Changing a nanobody against a YopX domain protein

The target is a bacterial YopX protein domain-containing protein: MANSENEPELILEHSIIDEYGNRVSQVIWRVPKSEDKPHGYKYSLAYIVDNERVIGYDNAEGKDDHRHYAGKVQPYEFKGIRLLTIDFMNDIYSYWEKHGEEENTKDRG

The starting binder is a nanobody, numbered sequentially along its chain: QVQLVESGGGLVQVGGSLRLSCVVSGSTLGGGSMGWYRQAPGKRREMVADIYSSGDAFYAGSVKGRFTISRDNAKKTSYLQMNNVKPEDTGVYYCRLDTAYDYWGQGTQVTVSS

Predicted complex (target, then binder):
């Protein structure tokens, strides 16, 4: 019997079109803990607007946990998959809060 | 032993077109995304394009409108159609398969000449 903790397990695979017509993609695997992934998760979360990834969270092999937002890449402190998904959704909300204001300004001009 | 083999690289004139291919062997695609990255000398490897198993794709801003990624799941192959190439597109192009683990090809050189 293989220990289930030692085999990769897909725990979330979710891809939807949100109310703005944009792709919200979330893929999370449970993987064996290692030096590369000491918390035991592999993830790739992406928000795609007009065929560009404007928000992302991932921890590709050989790279630490990191966040893509506003064209910048920065370290991310992983505190579990629940907080990961909350942080991701908050970034989507913040993206539209900023861009919604910009769109309203242009429309009123 | 998962292997990703890129092909189709070479010399291309500014404004020209080139099509890269990447074939995956030794694994199923497993619902994974496939992508293309590139690295110019002295620079970090950067994302060029990515495509989900659903067929949804996204691109770096610098190539959007000029490059198109596609995939053939039955052949376990991804393609990068590079149109209207620019000198800045010069670099080594790497194929990626993103599942529970990250798999990379060894790269194929693309050189844009004027």
């Amino acid at each position: 019997m293989a220990n289930s903790e030692n085999e990769p397990e897909l725990i979330l695979e979710h891809s939807i079109i949100d109310e703005y017509g944009n792709r919200v993609s979330q893929v999370i695997w449970r993987v064996p803990k290692s030096e590369d992934k000491p918390h035991g998760y592999k993830y790739s979360l992406a928000y795609i607007v007009d065929n560009e990834r404007v928000i992302g969270y991932d921890n590709a092999e050989g790279k630490d946990d990191h966040r893509h937002y506003a064209g910048k890449v920065q370290p991310y402190e992983f505190k579990g998959i629940r907080l990961l998904t909350i942080d991701f959704m908050n970034d989507i909300y913040s993206y539209w809060e900023k861009h919604g204001e910009e769109e309203n300004t242009k429309d009123r001009g | 032993q998962v292997q990703l083999v890129e092909s189709g690289g070479g010399l291309v004139q500014v404004g020209g077109s080139l099509r890269l291919s990447c074939v995956v062997s030794g694994s199923t695609l497993g619902g994974g995304s496939m992508g293309w990255y590139r690295q110019a000398p002295g620079k970090r490897r950067e994302m060029v394009a990515d495509i989900y198993s659903s067929g949804d794709a996204f691109y770096a801003g610098s190539v959007k409108g000029r490059f198109t990624i596609s995939r053939d799941n039955a052949k376990k192959t991804s393609y990068l159609q590079m149109n209207n190439v620019k000198p800045e597109d010069t670099g080594v192009y790497y194929c990626r398969l993103d599942t529970a683990y990250d798999y990379w090809g060894q790269g194929t050189q693309v050189t844009v000449s004027s």

Every structure and every effect on binding here is a computational prediction, not a measurement.

The first trial makes T99I and A100K in the binder's CDR3 loop. In the starting design, our initial reference, T99 hydrogen-bonds through its backbone to target K42, and A100 rests against target P8 and W29. Is this pair a gain or a loss for binding?

Result: A large predicted loss. The binder can no longer be placed reliably. A lysine near target K42 may be repelled, though either change could be responsible.

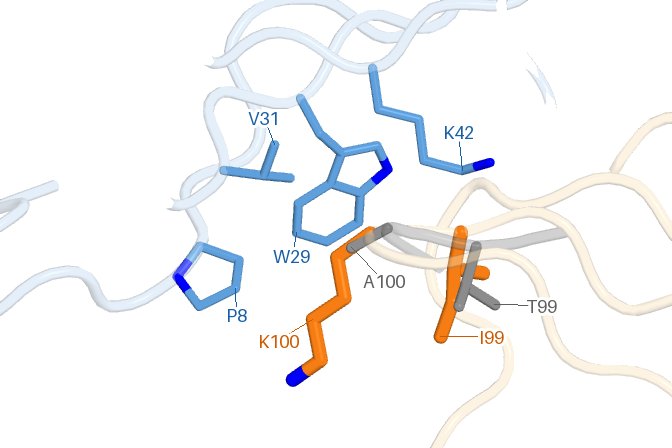
T99I and A100K near target P8, W29 and K42, with old side chains gray, new ones orange and target residues blue. Here and below, any dashes link polar atoms that lie close in one sampled model; the discussion ignores those that don't recur across predictions.

Y52F removes a hydroxyl from a CDR2 ring that lies against target strand residues S25 and I48. After this change, how well does the binder bind?

Result: Better than before, the prediction says, and this becomes the reference. F52 keeps those contacts and adds target A46. A plain hydrocarbon ring probably suits this largely nonpolar patch better.

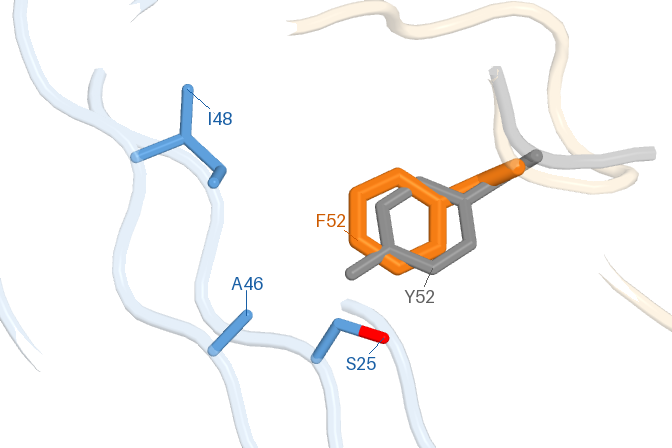
Y52F beside target S25, A46 and I48.

Next come F52E, F58W and D102G. Binder F52 touches target S25, A46 and I48, while F58 covers target I48, E52 and R53. D102 forms a salt bridge with target K42 and meets target A60 and E61. Do these changes favour binding or disfavour it?

Result: They are predicted to disfavour it. E52 trades the ring's packing for a hydrogen bond to target S25, W58 swaps target E52 for N51, and G102 has only a backbone hydrogen bond to target E61. The lost packing and charge pairing may outweigh a new salt bridge from binder R96 to target E61.

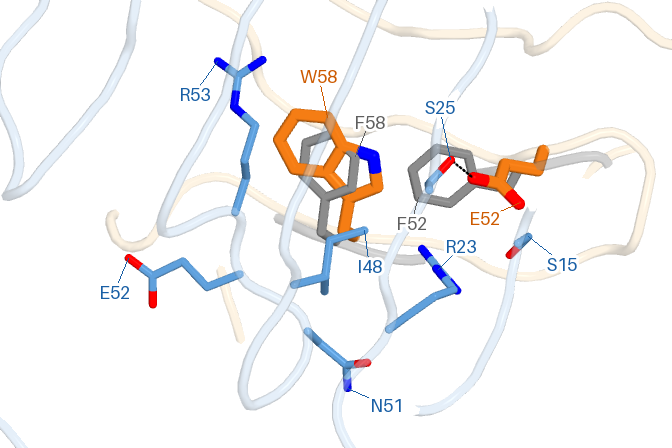
F52E and F58W among target S25, I48, N51, E52 and R53.

D56Y replaces a CDR2 aspartate that leans on target R23 and pairs with its charge. Is binding tightened or loosened?

Result: Seemingly neither, as modelled, so the reference stands. Y56 lies against target R23 and I48. The added packing may offset the missing salt bridge and the contacts lost by binder F58 and Y59.

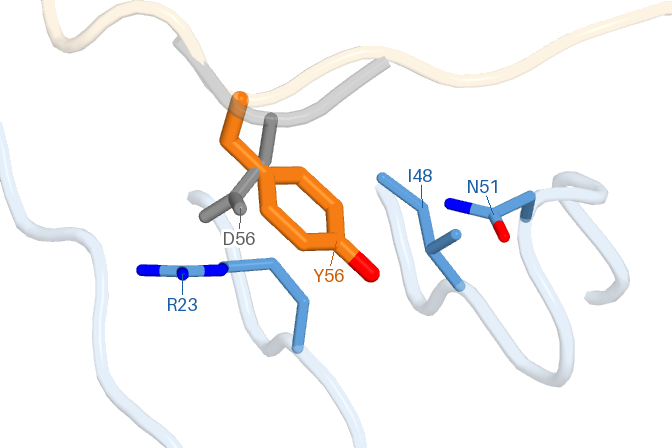
D56Y near target R23, I48 and N51.

D56E lengthens the acid paired with target R23, and A100Y puts a ring where alanine meets target P8 and W29. Is that a gain or a loss?

Result: A large computed loss. Both residues keep their partners, and binder G30 gains a backbone hydrogen bond to target W29, so the contacts do not explain the drop.

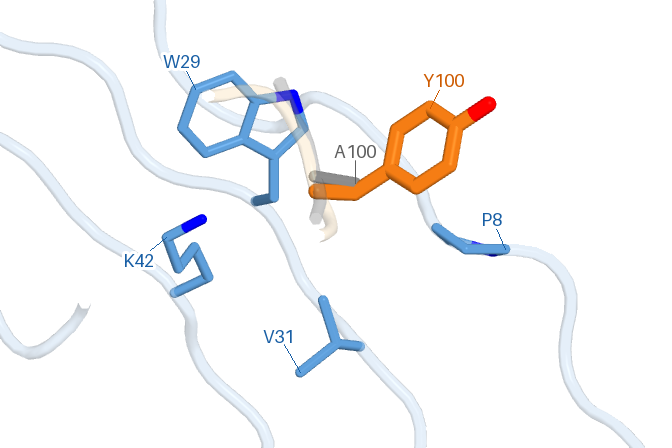
A100Y beside target P8, W29, V31 and K42.

This trial combines S54D, T99N and A100L. Binder S54 has no stable partner, T99 bonds through its backbone to target K42, and A100 touches target P8 and W29. How well does this variant bind?

Result: Less well than the reference, by prediction. N99 and L100 keep the old contacts, D54 forms a salt bridge with target R23, and binder F52 also reaches that arginine. However, binder Y59 and K64 lose packing against target N51 and E52 respectively, which may cost more than is gained.

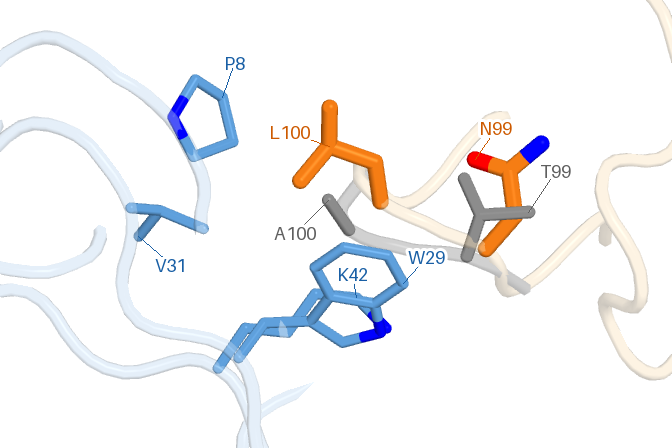
T99N and A100L near target P8, W29 and K42.

Y101L replaces a CDR3 tyrosine resting on target P8, a loop residue. Does it favour binding or disfavour it?

Result: It favours predicted binding and is carried forward. L101 makes no lasting contact with the target, so the contacts offer no clear reason for the improvement.

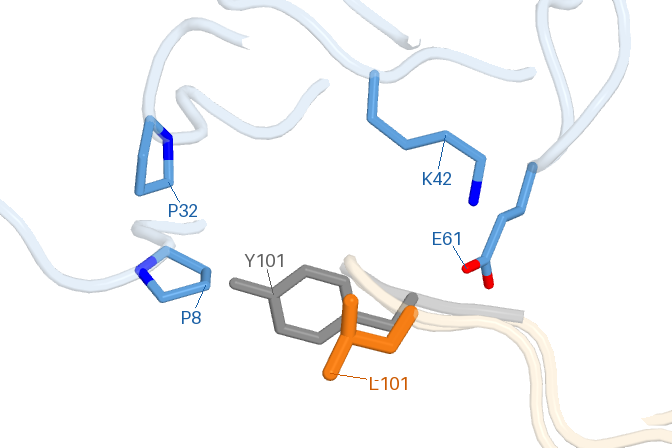
Y101L with target P8, P32, K42 and E61.

A100W puts the largest side chain where alanine meets target P8 and W29. Is binding tightened or loosened?

Result: Neither, by the look of the prediction, and alanine stays. W100 touches the same partners, and binder K64 adds packing against target D50. There seems to be room for bulk here, but little reward.

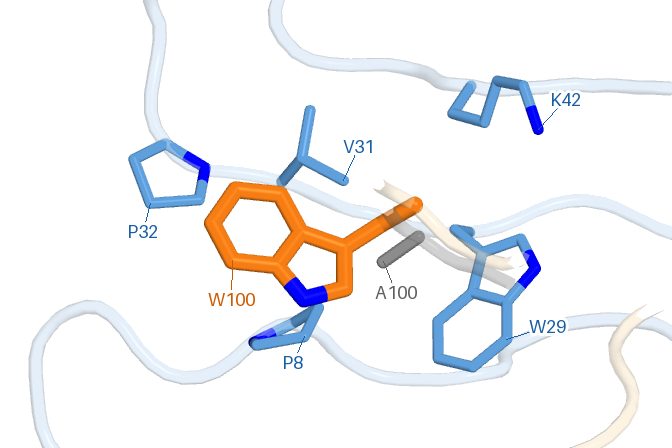
A100W beside target P8, W29, V31 and P32.

S53K and F58G both alter CDR2, where S53 hydrogen-bonds to target E13 and F58 lies across target I48, E52 and R53. Would you call this a gain or a loss?

Result: A large predicted loss, with no dependable bound arrangement. Glycine removes the ring and makes the backbone more flexible, a plausible cause, but the lysine's effect cannot be separated from it.

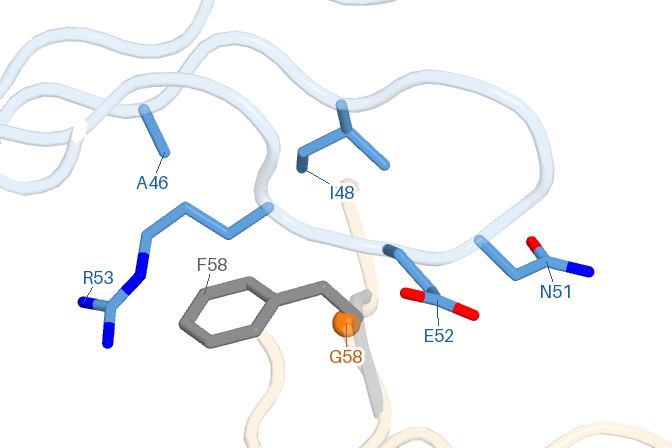
F58G laid onto the earlier design's pose, near target I48, E52 and R53.

G31H and D56S come next. G31, in CDR1, only grazes target L10, E13, V27 and W29. In the current reference, D56 hydrogen-bonds to target S15 and S25 as well as pairing with target R23. How well does the binder bind now?

Result: It is expected to bind less well. H31 nestles against target L10, E13 and W29, hydrogen-bonding to the glutamate. S56 touches and hydrogen-bonds to target R23, but the salt bridge and the bonds to the target serines are gone, which may contribute to the decline.

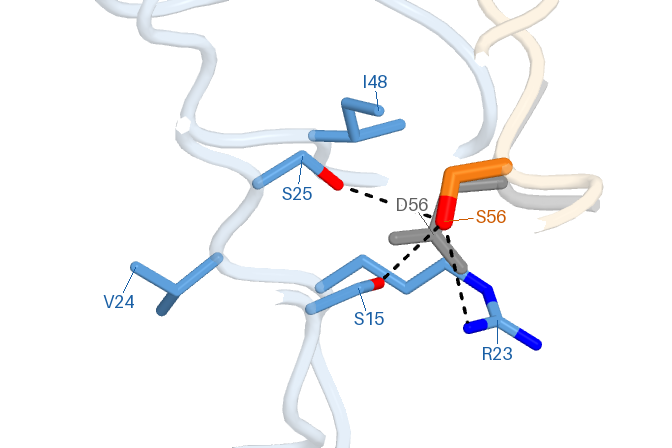
D56S among target S15, R23 and S25.

S54F and F58W enlarge a serine that brushes target E13 and S15 and the ring covering target I48, E52 and R53. Does this favour binding or disfavour it?

Result: It disfavours binding, as computed. F54 settles against target E13, H14 and S15, and W58 keeps the old ring's partners. Covering the target's charged E13 with a nonpolar ring could be costly, but the contacts leave the cause open.

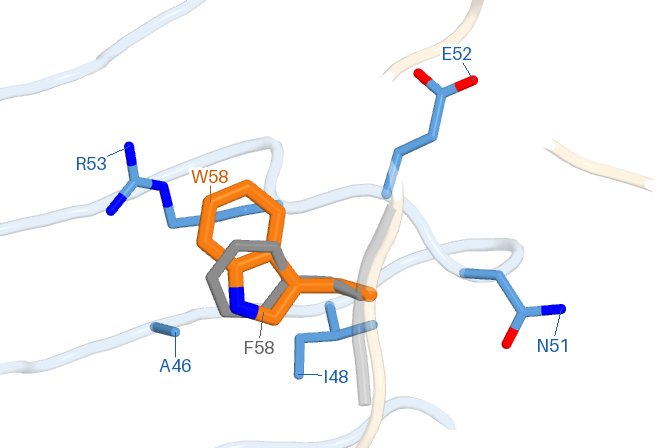
F58W beside target I48, E52 and R53.

D56E and A100Y return, now with R96A. Binder D56 engages target S15, R23 and S25, R96 skims target A60, and A100 meets target P8 and W29. Is binding tightened or loosened?

Result: Greatly loosened, according to the prediction, which finds no trustworthy placement. Both trials containing D56E and A100Y fare badly. Since tryptophan is tolerated at binder position 100, the longer acid is a suspect, though it is not tested alone.

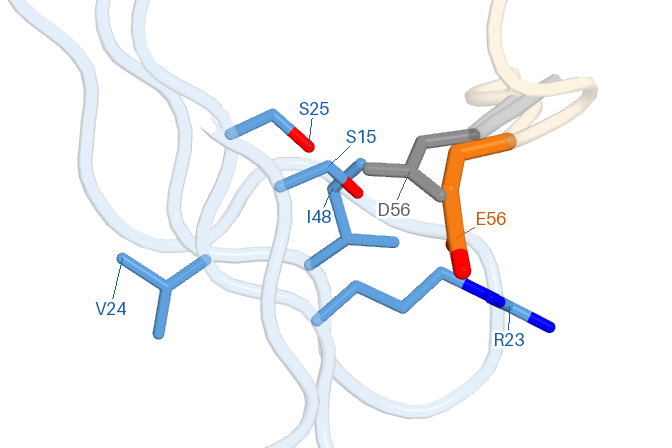
D56E laid onto the earlier design's pose, near target S15, R23 and S25.

D98Y replaces a CDR3 aspartate that forms a salt bridge with target K42. Is this a gain or a loss?

Result: A large modelled loss, leaving the binder's position uncertain. Tyrosine gives up the charge pairing and may be too bulky for the space beside the target's lysine.

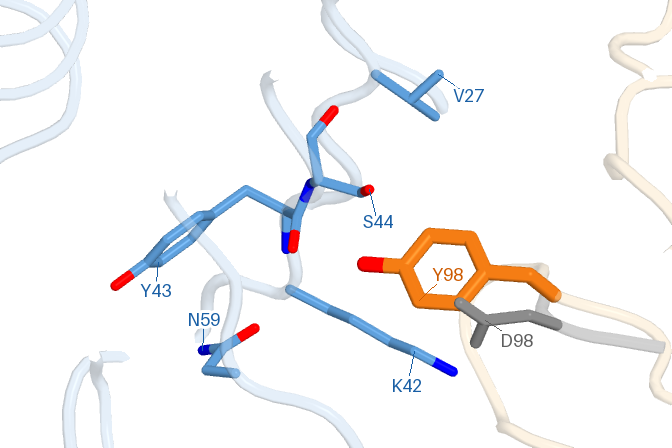
D98Y with target V27, K42 and S44.

G31F adds a ring to the CDR1 glycine lying lightly against target L10, E13, V27 and W29. How well does the binder bind afterwards?

Result: Far less well, the prediction suggests. F31 merely brushes target W29, while binder L29 comes to rest on target P8. The loop may have to rearrange to accommodate the ring.

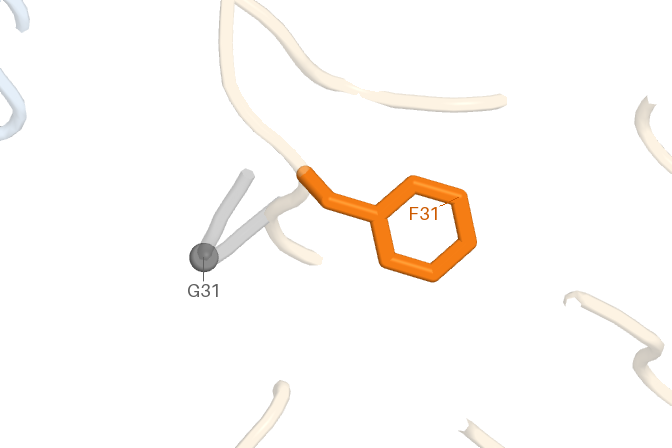
G31F with the old binder laid onto the new pose and no target residue close enough to draw.

G31D gives the same glycine, with its faint contacts, a short acidic side chain. Does that favour binding or disfavour it?

Result: It is predicted to disfavour it. D31 finds no stable partner and the binder shifts. Binder R44 and M47 reach target H66 and R53 respectively, F52 trades target V27 and A46 for I48, and S53 loses its bond to target E13. Repulsion from that glutamate is possible, but the histidine and phenylalanine variants also do poorly, suggesting a need for glycine's size or flexibility.

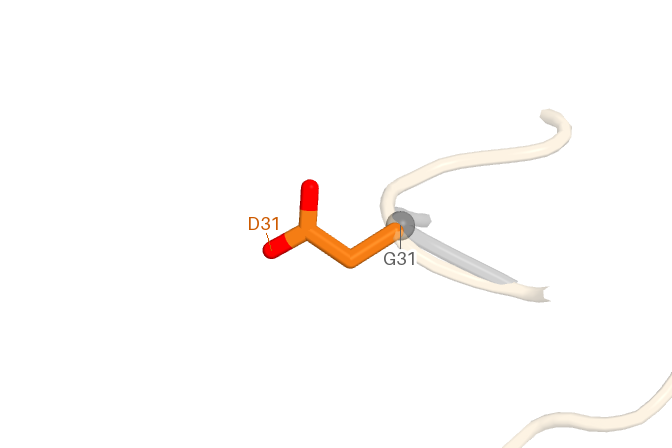
G31D with the old binder overlaid on the new pose and no target residue within drawing range.

F58Y adds a hydroxyl to the ring on target I48, E52 and R53, while T99S trims a methyl from the residue whose backbone bonds to target K42. Is binding tightened or loosened?

Result: Tightened, as modelled, and both changes enter the reference. Y58 keeps its partners, S99 keeps the backbone bond and touches target W29, and binder F52 gains target S44. The pair may allow a closer fit, though neither change can be credited alone.

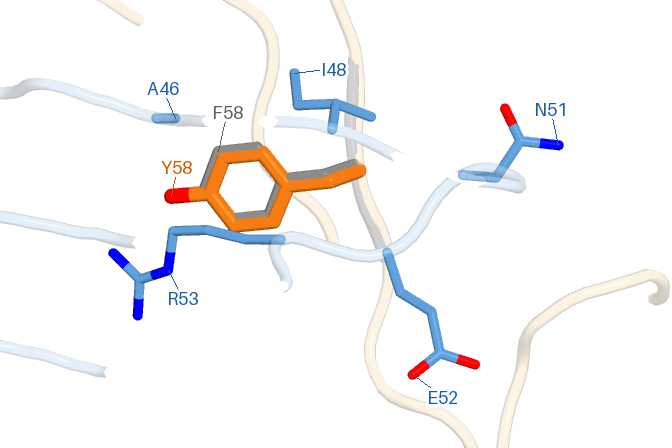
F58Y beside target I48, E52 and R53.

G32L puts a branched side chain on another CDR1 glycine, which just reaches target W29. Is it a gain or a loss?

Result: A large predicted loss. L32 makes no steady contact and the binder moves, with F52 leaving target S25, V27 and S44 for R23. Leucine probably crowds or reshapes the loop, disturbing packing elsewhere.

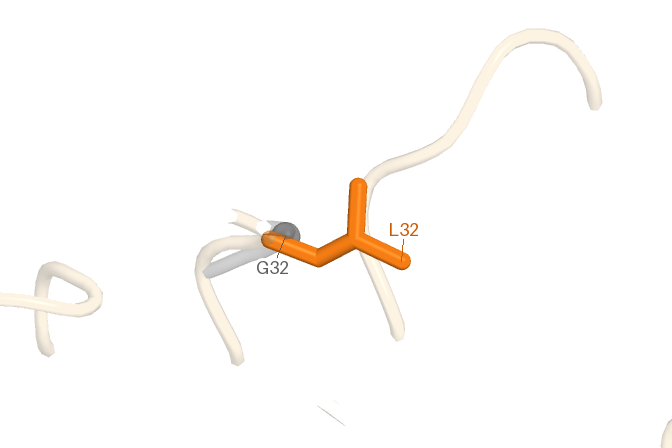
G32L with the old binder laid onto the new pose and no target residue near enough to show.

Y59F, D98N and L101Y are tried together. Binder Y59 touches target N51 and bonds with it backbone to backbone, D98 pairs with target K42, and L101 has no regular partner. How well does this variant bind?

Result: Better than before, by prediction, and it becomes the reference. F59 keeps the same contacts, N98 hydrogen-bonds to target K42 and S44, and the restored Y101 rests on target P8 and E61. A charge at binder position 98 thus seems dispensable. The credit cannot be divided, and the earlier gain from Y101L cautions against giving it to tyrosine.

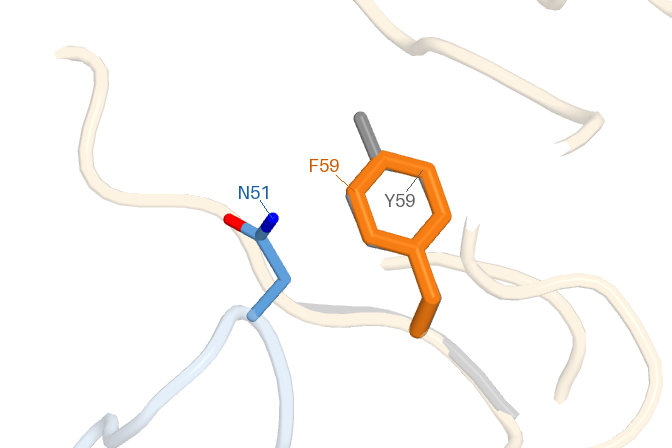
Y59F beside target N51.

The best design carries Y52F, F58Y, Y59F, D98N and T99S. It has a confidently modelled interface and is predicted to bind far better than the start: QVQLVESGGGLVQVGGSLRLSCVVSGSTLGGGSMGWYRQAPGKRREMVADIFSSGDAYFAGSVKGRFTISRDNAKKTSYLQMNNVKPEDTGVYYCRLNSAYDYWGQGTQVTVSS

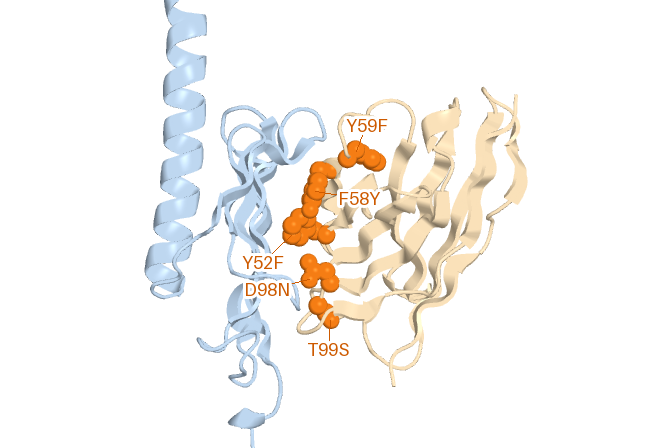
The final complex, with the target pale blue, the binder pale orange and side chains that differ from the start as orange spheres.

Against this target, the predictions favour aromatic CDR2 residues lying on the strands: phenylalanine at binder position 52, over target S25, V27, S44 and A46, and tyrosine at 58, over target I48, E52 and R53, with a hydrogen bond to that arginine. Short polar residues support them, S53 facing target E13 and D56 facing target S15, R23 and S25, although tyrosine is tolerated at 56. Binder F59 and K64 hold the target's D50 to E52 stretch.

In CDR3, they favour small polar residues around target K42, namely N98, S99 and the acidic D102. Alanine suffices at binder position 100, and the preference at 101 is unsettled. They argue against replacing the CDR1 glycines at 31 and 32 or putting a large ring at 98. With less certainty, because the changes come in combinations, they also discourage glutamate at 52 or 56 and glycine or tryptophan at 58.